# Designing a minibinder against the dioxygenase AlkB

The target is the alpha-ketoglutarate-dependent dioxygenase AlkB from Burkholderiales.

Target sequence: GAREAGFPGFAPDACLVNRYQPGSRLSLHQDKDERDYGAPIVSVSLGMPAVFLFGGHARGDRAVHVPLFHGDVVVWGGVDRLRYHGVLPLKDRPHPTLGSVRINFTIRQAG

Starting binder: MKEKYIKIDLSSDEDLILKLAKFMAEYLSKHSKDIALLIRLSANGEIKVYSDEEGAEKFLKALIEFLKKNGIKFEVIEE

A model of the two together, with the target as the first chain:
Amino acid sequence: GAREAGFPGFAPDACLVNRYQPGSRLSLHQDKDERDYGAPIVSVSLGMPAVFLFGGHARGDRAVHVPLFHGDVVVWGGVDRLRYHGVLPLKDRPHPTLGSVRINFTIRQAG
Amino acid sequence: MKEKYIKIDLSSDEDLILKLAKFMAEYLSKHSKDIALLIRLSANGEIKVYSDEEGAEKFLKALIEFLKKNGIKFEVIEE
Repeated sequence: GAREAGFPGFAPDACLVNRYQPGSRLSLHQDKDERDYGAPIVSVSLGMPAVFLFGGHARGDRAVHVPLFHGDVVVWGGVDRLRYHGVLPLKDRPHPTLGSVRINFTIRQAG
Repeated sequence: MKEKYIKIDLSSDEDLILKLAKFMAEYLSKHSKDIALLIRLSANGEIKVYSDEEGAEKFLKALIEFLKKNGIKFEVIEE
């Protein structure tokens, strides 16, 4: 269940699941529609490796490439919630168990 | 500039990744308006911090205190 009031620490109430195949990508974008940037995002990667793009506050800013492998967890928040971010097109590097699939769980407090 | 990161022995506690992720999320919730910080925890126990130097140092200090308090073995690595 979701927490409705205050911030008693991190109380996640949403989990987005994204499935990627070879060639799948997430274009560089900004989460400008959210109203509460106080809650961080926790991202869990499973399966094929991917390259996460962690950019700046302007679309043209350079992005840091953060390689993400099976079992990696990324947490970001605060002013970084306004950074442009994305995922490069995935190369076909099959995971021994999951095959040519990447699954990402994005856990957040949507409130 | 050299980067600092921490290597943690995950083999001693099967729930340690979850405990670390919870700590990281709670830290960011408390400091959300003051910090530009992205934290990557790899499955092999490496924690790498993407921030300015002040933000990274504050987080790493808090992380080290958490690790010591909970008796978790770790190593600080500079590159």

Every structure and binding effect described here is predicted by computation, not measured.

## 1. K33D

We begin with K33D, which is predicted to be neutral. Neither lysine nor aspartate at this binder loop position keeps steady contact with the target, so the reversed charge has no obvious partner. The starting design remains the running best.

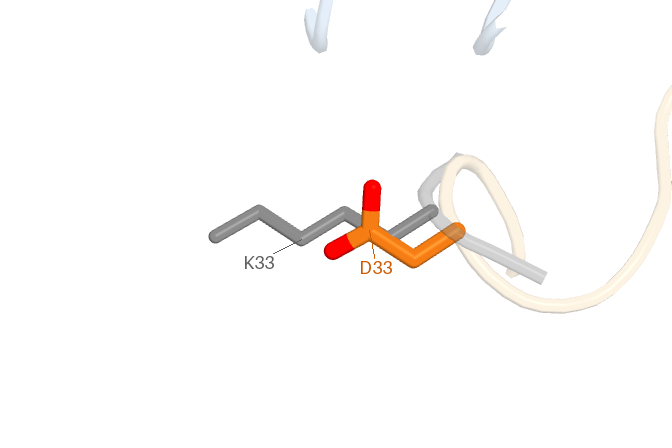
K33D, with no target residue near enough to draw; close-ups show old side chains in gray, new ones in orange and target residues in blue. In every panel, a dashed line is a polar contact in that particular model; only those that persist from model to model count as bonds in the text.

## 2. L38A + S42F

The calculation strongly disfavors L38A + S42F. Both lie on the binder's second strand, where Leu38 nestles against the target's Phe52, Phe54, Val74 and Trp76, and Ser42 grazes its Asp72. The mutant has no reliable placement. Stripping that hydrophobic patch of its partner could explain this, but so could the bulky new phenylalanine.

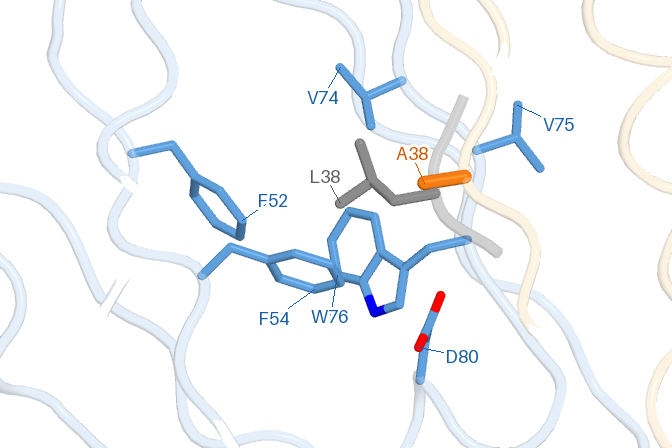
L38A beside the target's Phe52, Phe54, Val74 and Trp76.

## 3. S29Y + L37M

With S29Y + L37M, predicted binding is stronger, and we have a new running best. On the binder's first helix, Ser29 only brushes the target, whereas tyrosine lies against target Gly9, Gly38, Ala39 and Pro40. Binder loop residue 37 keeps its backbone hydrogen bond to target Asp80 and adds one to Gly77.

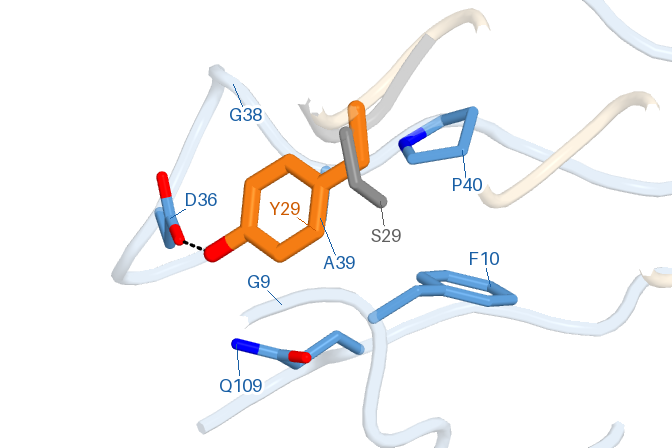
S29Y among the target's Gly9, Phe10, Gly38, Ala39 and Pro40.

## 4. Y29S

Reverting with Y29S is predicted to be deleterious. Serine hardly reaches the target's Gly38 and Pro40. Since the binder's Met37 stays in place, this isolates a contribution from the tyrosine, whose flat ring probably suits a surface of small residues and exposed backbone. We keep Tyr29.

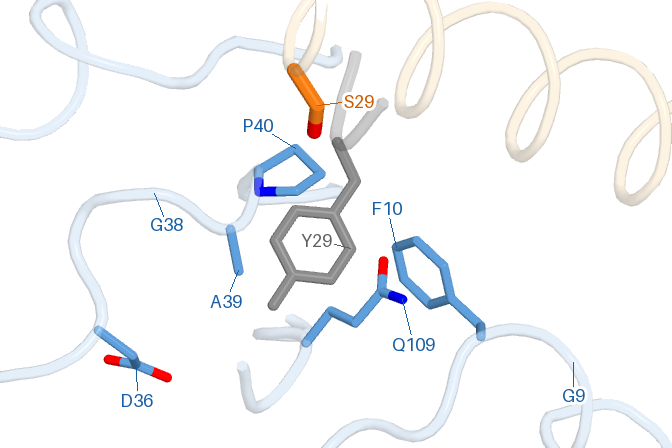
Y29S facing the target's Gly9, Gly38, Ala39 and Pro40.

## 5. M37N + R40Y

M37N + R40Y is expected to be a much weaker binder. Binder residue 37 loses its backbone bonds to target Gly77 and Asp80, and binder Ser32 leaves target Gly38. On the second strand, Arg40 had a salt bridge to target Asp72 and a hydrogen bond to the Pro67 backbone. Tyrosine gives these up, though it hydrogen-bonds to Asp72 and packs against Leu68 and Val74. Either mutation could be responsible.

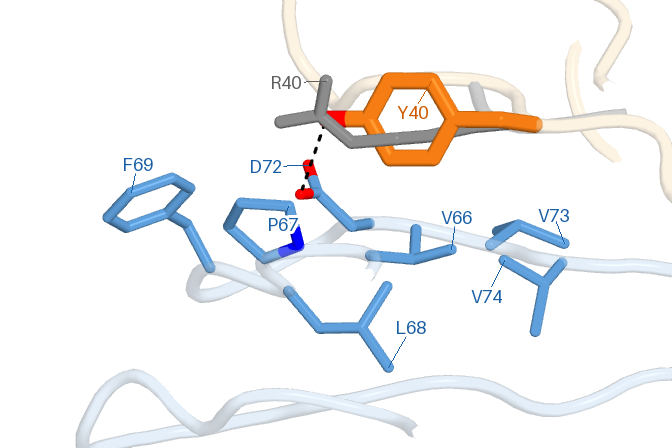
R40Y near the target's Pro67, Leu68, Asp72 and Val74.

## 6. L38N + A43T

Predicted binding is far weaker for L38N + A43T, which settles into no dependable pose. Asparagine puts a polar amide where the binder's leucine met hydrophobic side chains, plausibly a costly exchange. Threonine may also disturb the binder loop where Ala43 touches target Gly71 and bonds through its backbone to Asp72.

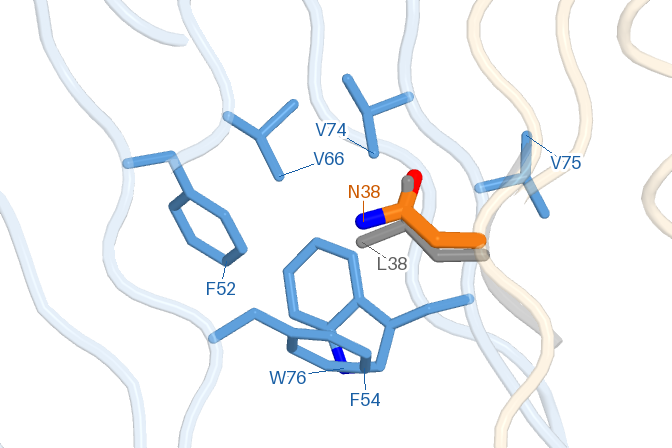
L38N, overlaid on the earlier design's pose, with the target's Phe52, Phe54, Val74 and Trp76.

## 7. R40A + A43P

The calculation is indifferent to R40A + A43P, so the running best stands. Alanine surrenders the arginine's bonds to target Pro67 and Asp72. Proline still rests on target Gly71 but, lacking an amide hydrogen, cannot donate a backbone bond to Asp72. These polar contacts look dispensable, perhaps because water competes for them.

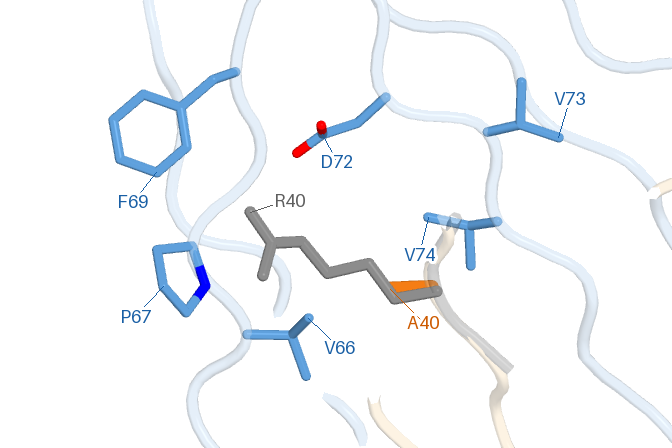
R40A near the target's Pro67, Asp72, Val73 and Val74.

## 8. A36G + L38Y

A36G + L38Y is predicted to be strongly deleterious, and its position on the target is uncertain. The binder's Ala36 only skims target Gly77, Val79 and Asp80, so glycine removes little contact, although it may loosen the loop. Tyrosine may be too large or too polar for the patch that held Leu38.

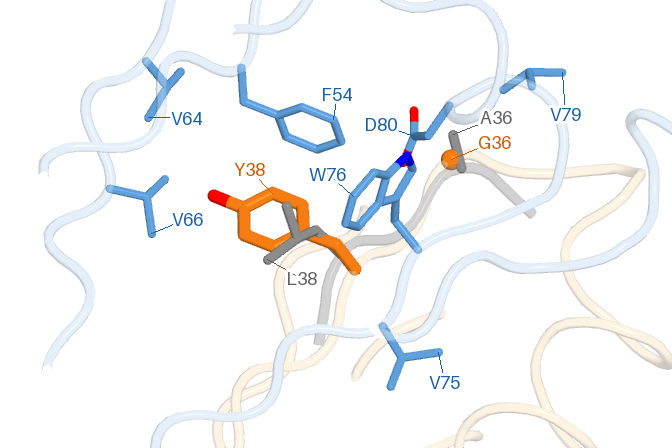
L38Y + A36G with the target's Phe54, Trp76, Val79 and Asp80.

## 9. L38M + L41H

For L38M + L41H, predicted binding is weaker. The binder shifts, and Met38 meets target Val75 instead of the aromatic patch. His41 engages target Asp72, abandoning the leucine's backbone bond to Val73. Binder Ile39 also loses its backbone bond to Val75, and Arg40 its polar contacts. New packing elsewhere apparently cannot make up for the disrupted strand pairing.

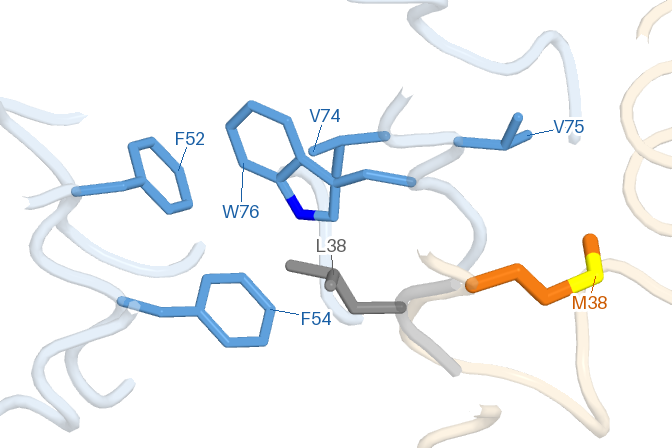
L38M beside the target's Phe52, Phe54, Val74, Val75 and Trp76.

## 10. S42R

S42R is favored by the calculation and becomes the running best. Where serine scarcely touched target Asp72, arginine forms a salt bridge with it, hydrogen-bonds to the Pro67 backbone and lies along Phe69. The binder's Arg40 trades its own salt bridge for packing on Leu68 and Asp72, and binder Ala43 loses its bond to Asp72. A long, positive side chain seems to suit this spot, where an acid neighbors an aromatic ring.

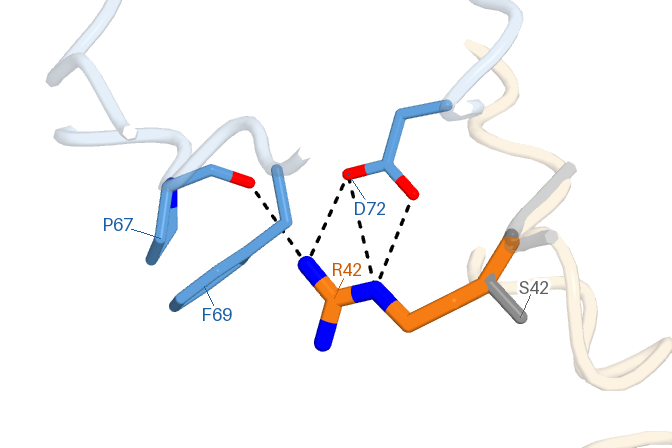
S42R with the target's Pro67, Phe69 and Asp72.

## 11. A25I + L41I

We expect A25I + L41I to be a far weaker binder. On the binder's helix, Ala25 touches target Phe10, and isoleucine reaches Phe7, Pro40 and Val42 as well. Ile41 retains the backbone bond to target Val73, while binder Arg42 loses its bond to Pro67. The added contacts may reflect crowding, or branching at 41 may fit poorly; we cannot tell which.

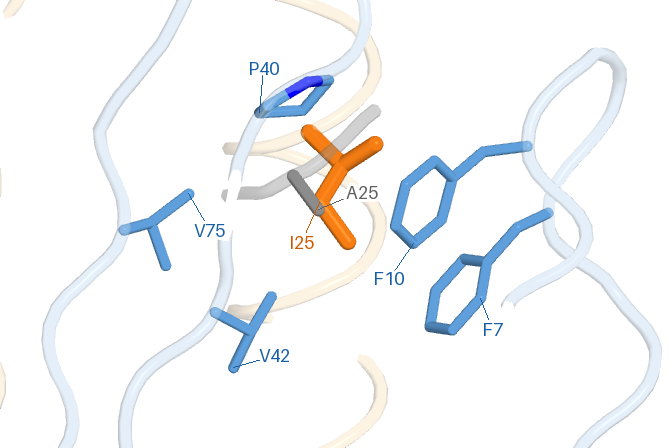
A25I among the target's Phe7, Phe10, Pro40 and Val42.

## 12. K33V + L41F

K33V + L41F is heavily disfavored by the calculation. Binder residue 33 grazes target Val79 both before and after. Phe41 keeps the backbone bond to target Val73 and adds packing there, but the neighboring binder Arg40 loses hold of Pro67 and Asp72. The larger ring may be nudging the strand out of place.

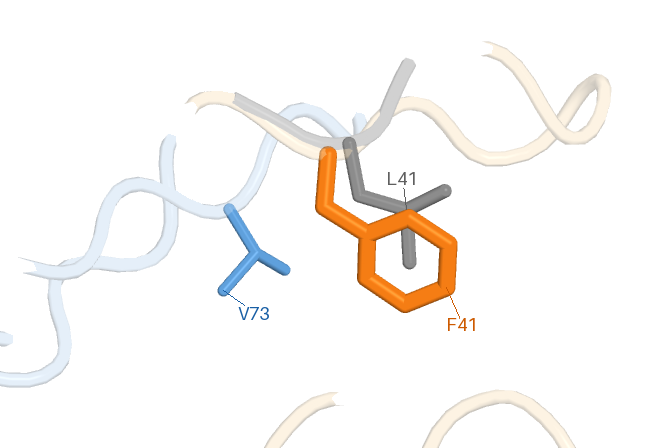
L41F next to the target's Val73.

## 13. E26S

Predicted binding is essentially unchanged by E26S. Glu26, on the binder's helix, leans on target Phe7, and serine makes no lasting contact. That interaction appears to matter little, and the mutation is not carried forward.

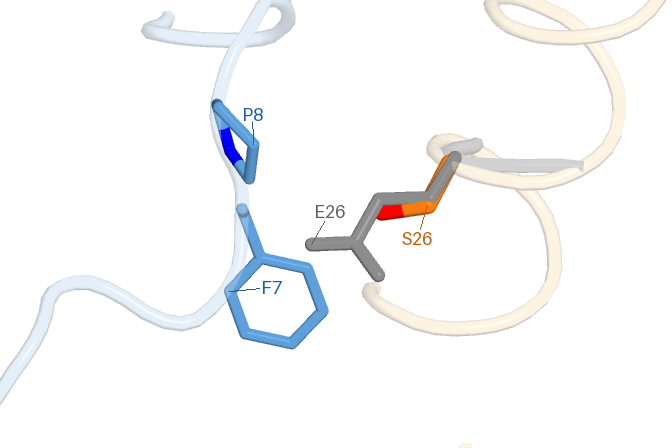
E26S near the target's Phe7 and Pro8.

## 14. L28I + A36G

L28I + A36G is expected to be a stronger binder and takes over as the running best. On the binder's helix, isoleucine keeps the leucine's contacts with target Val75 and Trp76 and adds Pro40 and Gly77. In the binder's loop, glycine replaces packing against target Asp80 with a backbone hydrogen bond. Better shape matching and a more pliable loop are both plausible causes. Gly36 is tolerated here, which points to Tyr38 as the likelier problem in mutant 8.

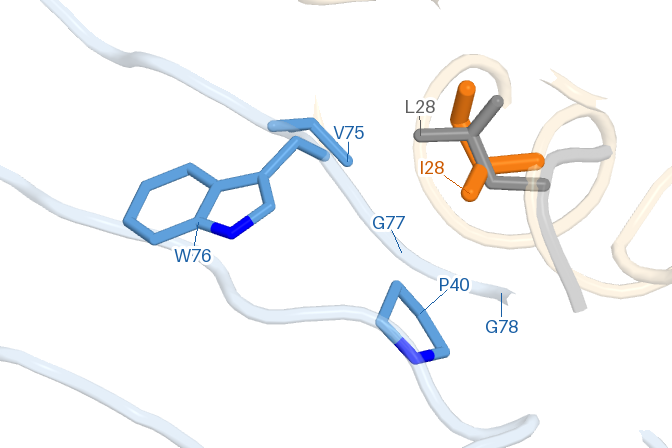
L28I against the target's Pro40, Val75, Trp76 and Gly77.

## 15. L41F

On its own, L41F is predicted to be deleterious. The backbone bond to target Val73 survives, but the binder's Ile28 leaves Val75, and its Arg40 and Arg42 both lose their bonds to Pro67. Extra bulk here seems to disturb how the neighbors sit, so we keep Leu41.

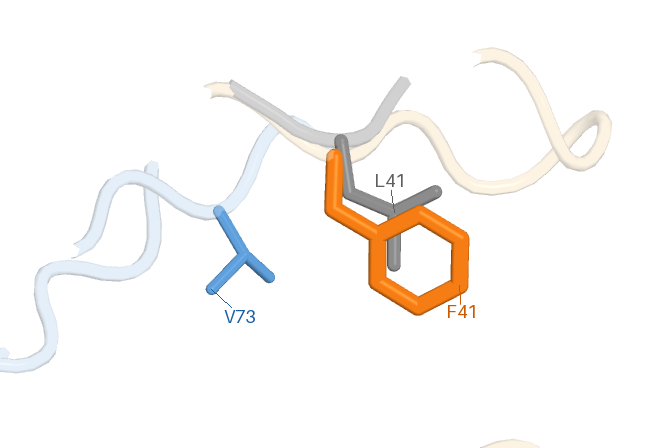
L41F beside the target's Val73.

## 16. I17V + L38E

With I17V + L38E, predicted binding is much weaker. Binder helix residue 17 only brushes target Val73 in either form. Glu38 still meets target Phe54, Val74 and Trp76 but loses Phe52 and Val66. The binder's loop gains backbone bonds, while its Arg40 and Arg42 lose contacts along target Pro67 to Phe69. Burying a charge among hydrophobic residues is the likeliest cost.

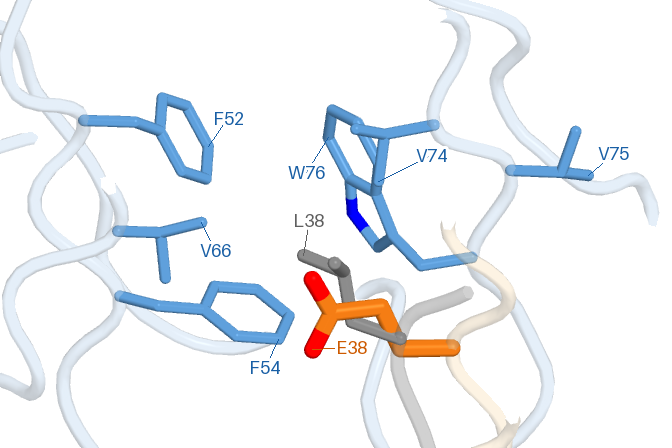
L38E among the target's Phe52, Phe54, Val66, Val74 and Trp76.

## 17. R40V

R40V is predicted to be neutral, and the running best keeps its arginine. Valine retains contact with target Leu68 but loses Val74 and the bond to Pro67. Meanwhile, binder residues 35, 37 and 43 gain backbone bonds to target Val79, Gly77 and Asp72, respectively. As mutant 7 suggested, position 40 seems not to need a charge.

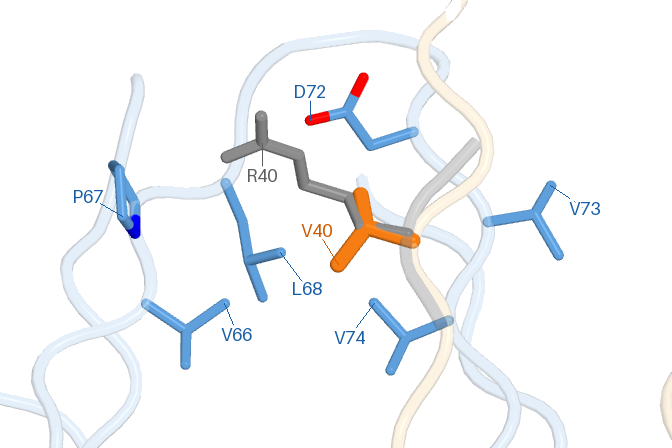
R40V near the target's Pro67, Leu68, Asp72 and Val74.

## 18. M1S + K33D

The calculation favors M1S + K33D, making it the running best. The binder's first residue has no steady target contact in either form, its residue 33 still just skims target Val79, and its Arg42 loses the bond to Pro67. The contacts do not explain the gain, and K33D alone was neutral in the starting design.

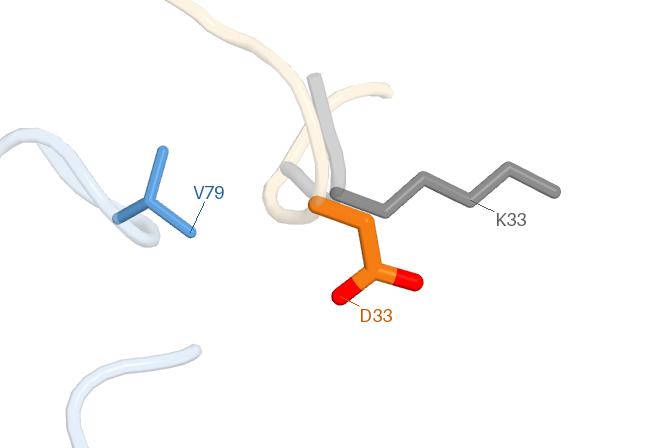
K33D near the target's Val79.

## What this target wants from a binder

That last mutant is the best overall, carrying M1S + L28I + S29Y + K33D + A36G + L37M + S42R. Its interface is modelled with confidence, and its predicted binding is far stronger than the starting design's.

Final binder: SKEKYIKIDLSSDEDLILKLAKFMAEYIYKHSDDIGMLIRLRANGEIKVYSDEEGAEKFLKALIEFLKKNGIKFEVIEE

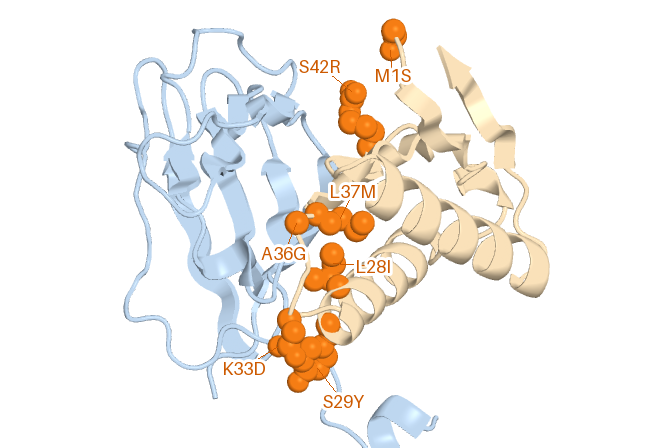
The final complex, with the target in pale blue, the binder in pale orange and side chains that differ from the start as orange spheres.

The predictions favor a binder strand that pairs with the target's, with binder Ile39 and Leu41 making backbone bonds to Val75 and Val73. They favor leucine at binder position 38, against the target's Phe52, Phe54, Val66, Val74 and Trp76. Every mutant replacing it fares worse in the calculation, though each carries a second mutation. Leucine is also preferred at 41, where phenylalanine is disfavored even alone.

The clearest individual benefits in the predictions come from binder Tyr29, covering the target's Gly9, Phe10 and Gly38 to Pro40, and binder Arg42, meeting Asp72 and Phe69. Support for hydrophobic Ile28 over target Val75 and Trp76, and for Gly36 and Met37 bonding through their backbones to Asp80, comes only from paired mutations. Binder positions 26 and 40 accept smaller side chains.

The calculation argues against small, polar, charged or oversized residues at 38, added bulk at 41 and anything that breaks the strand pairing, and it suggests caution about enlarging the binder's Ala25.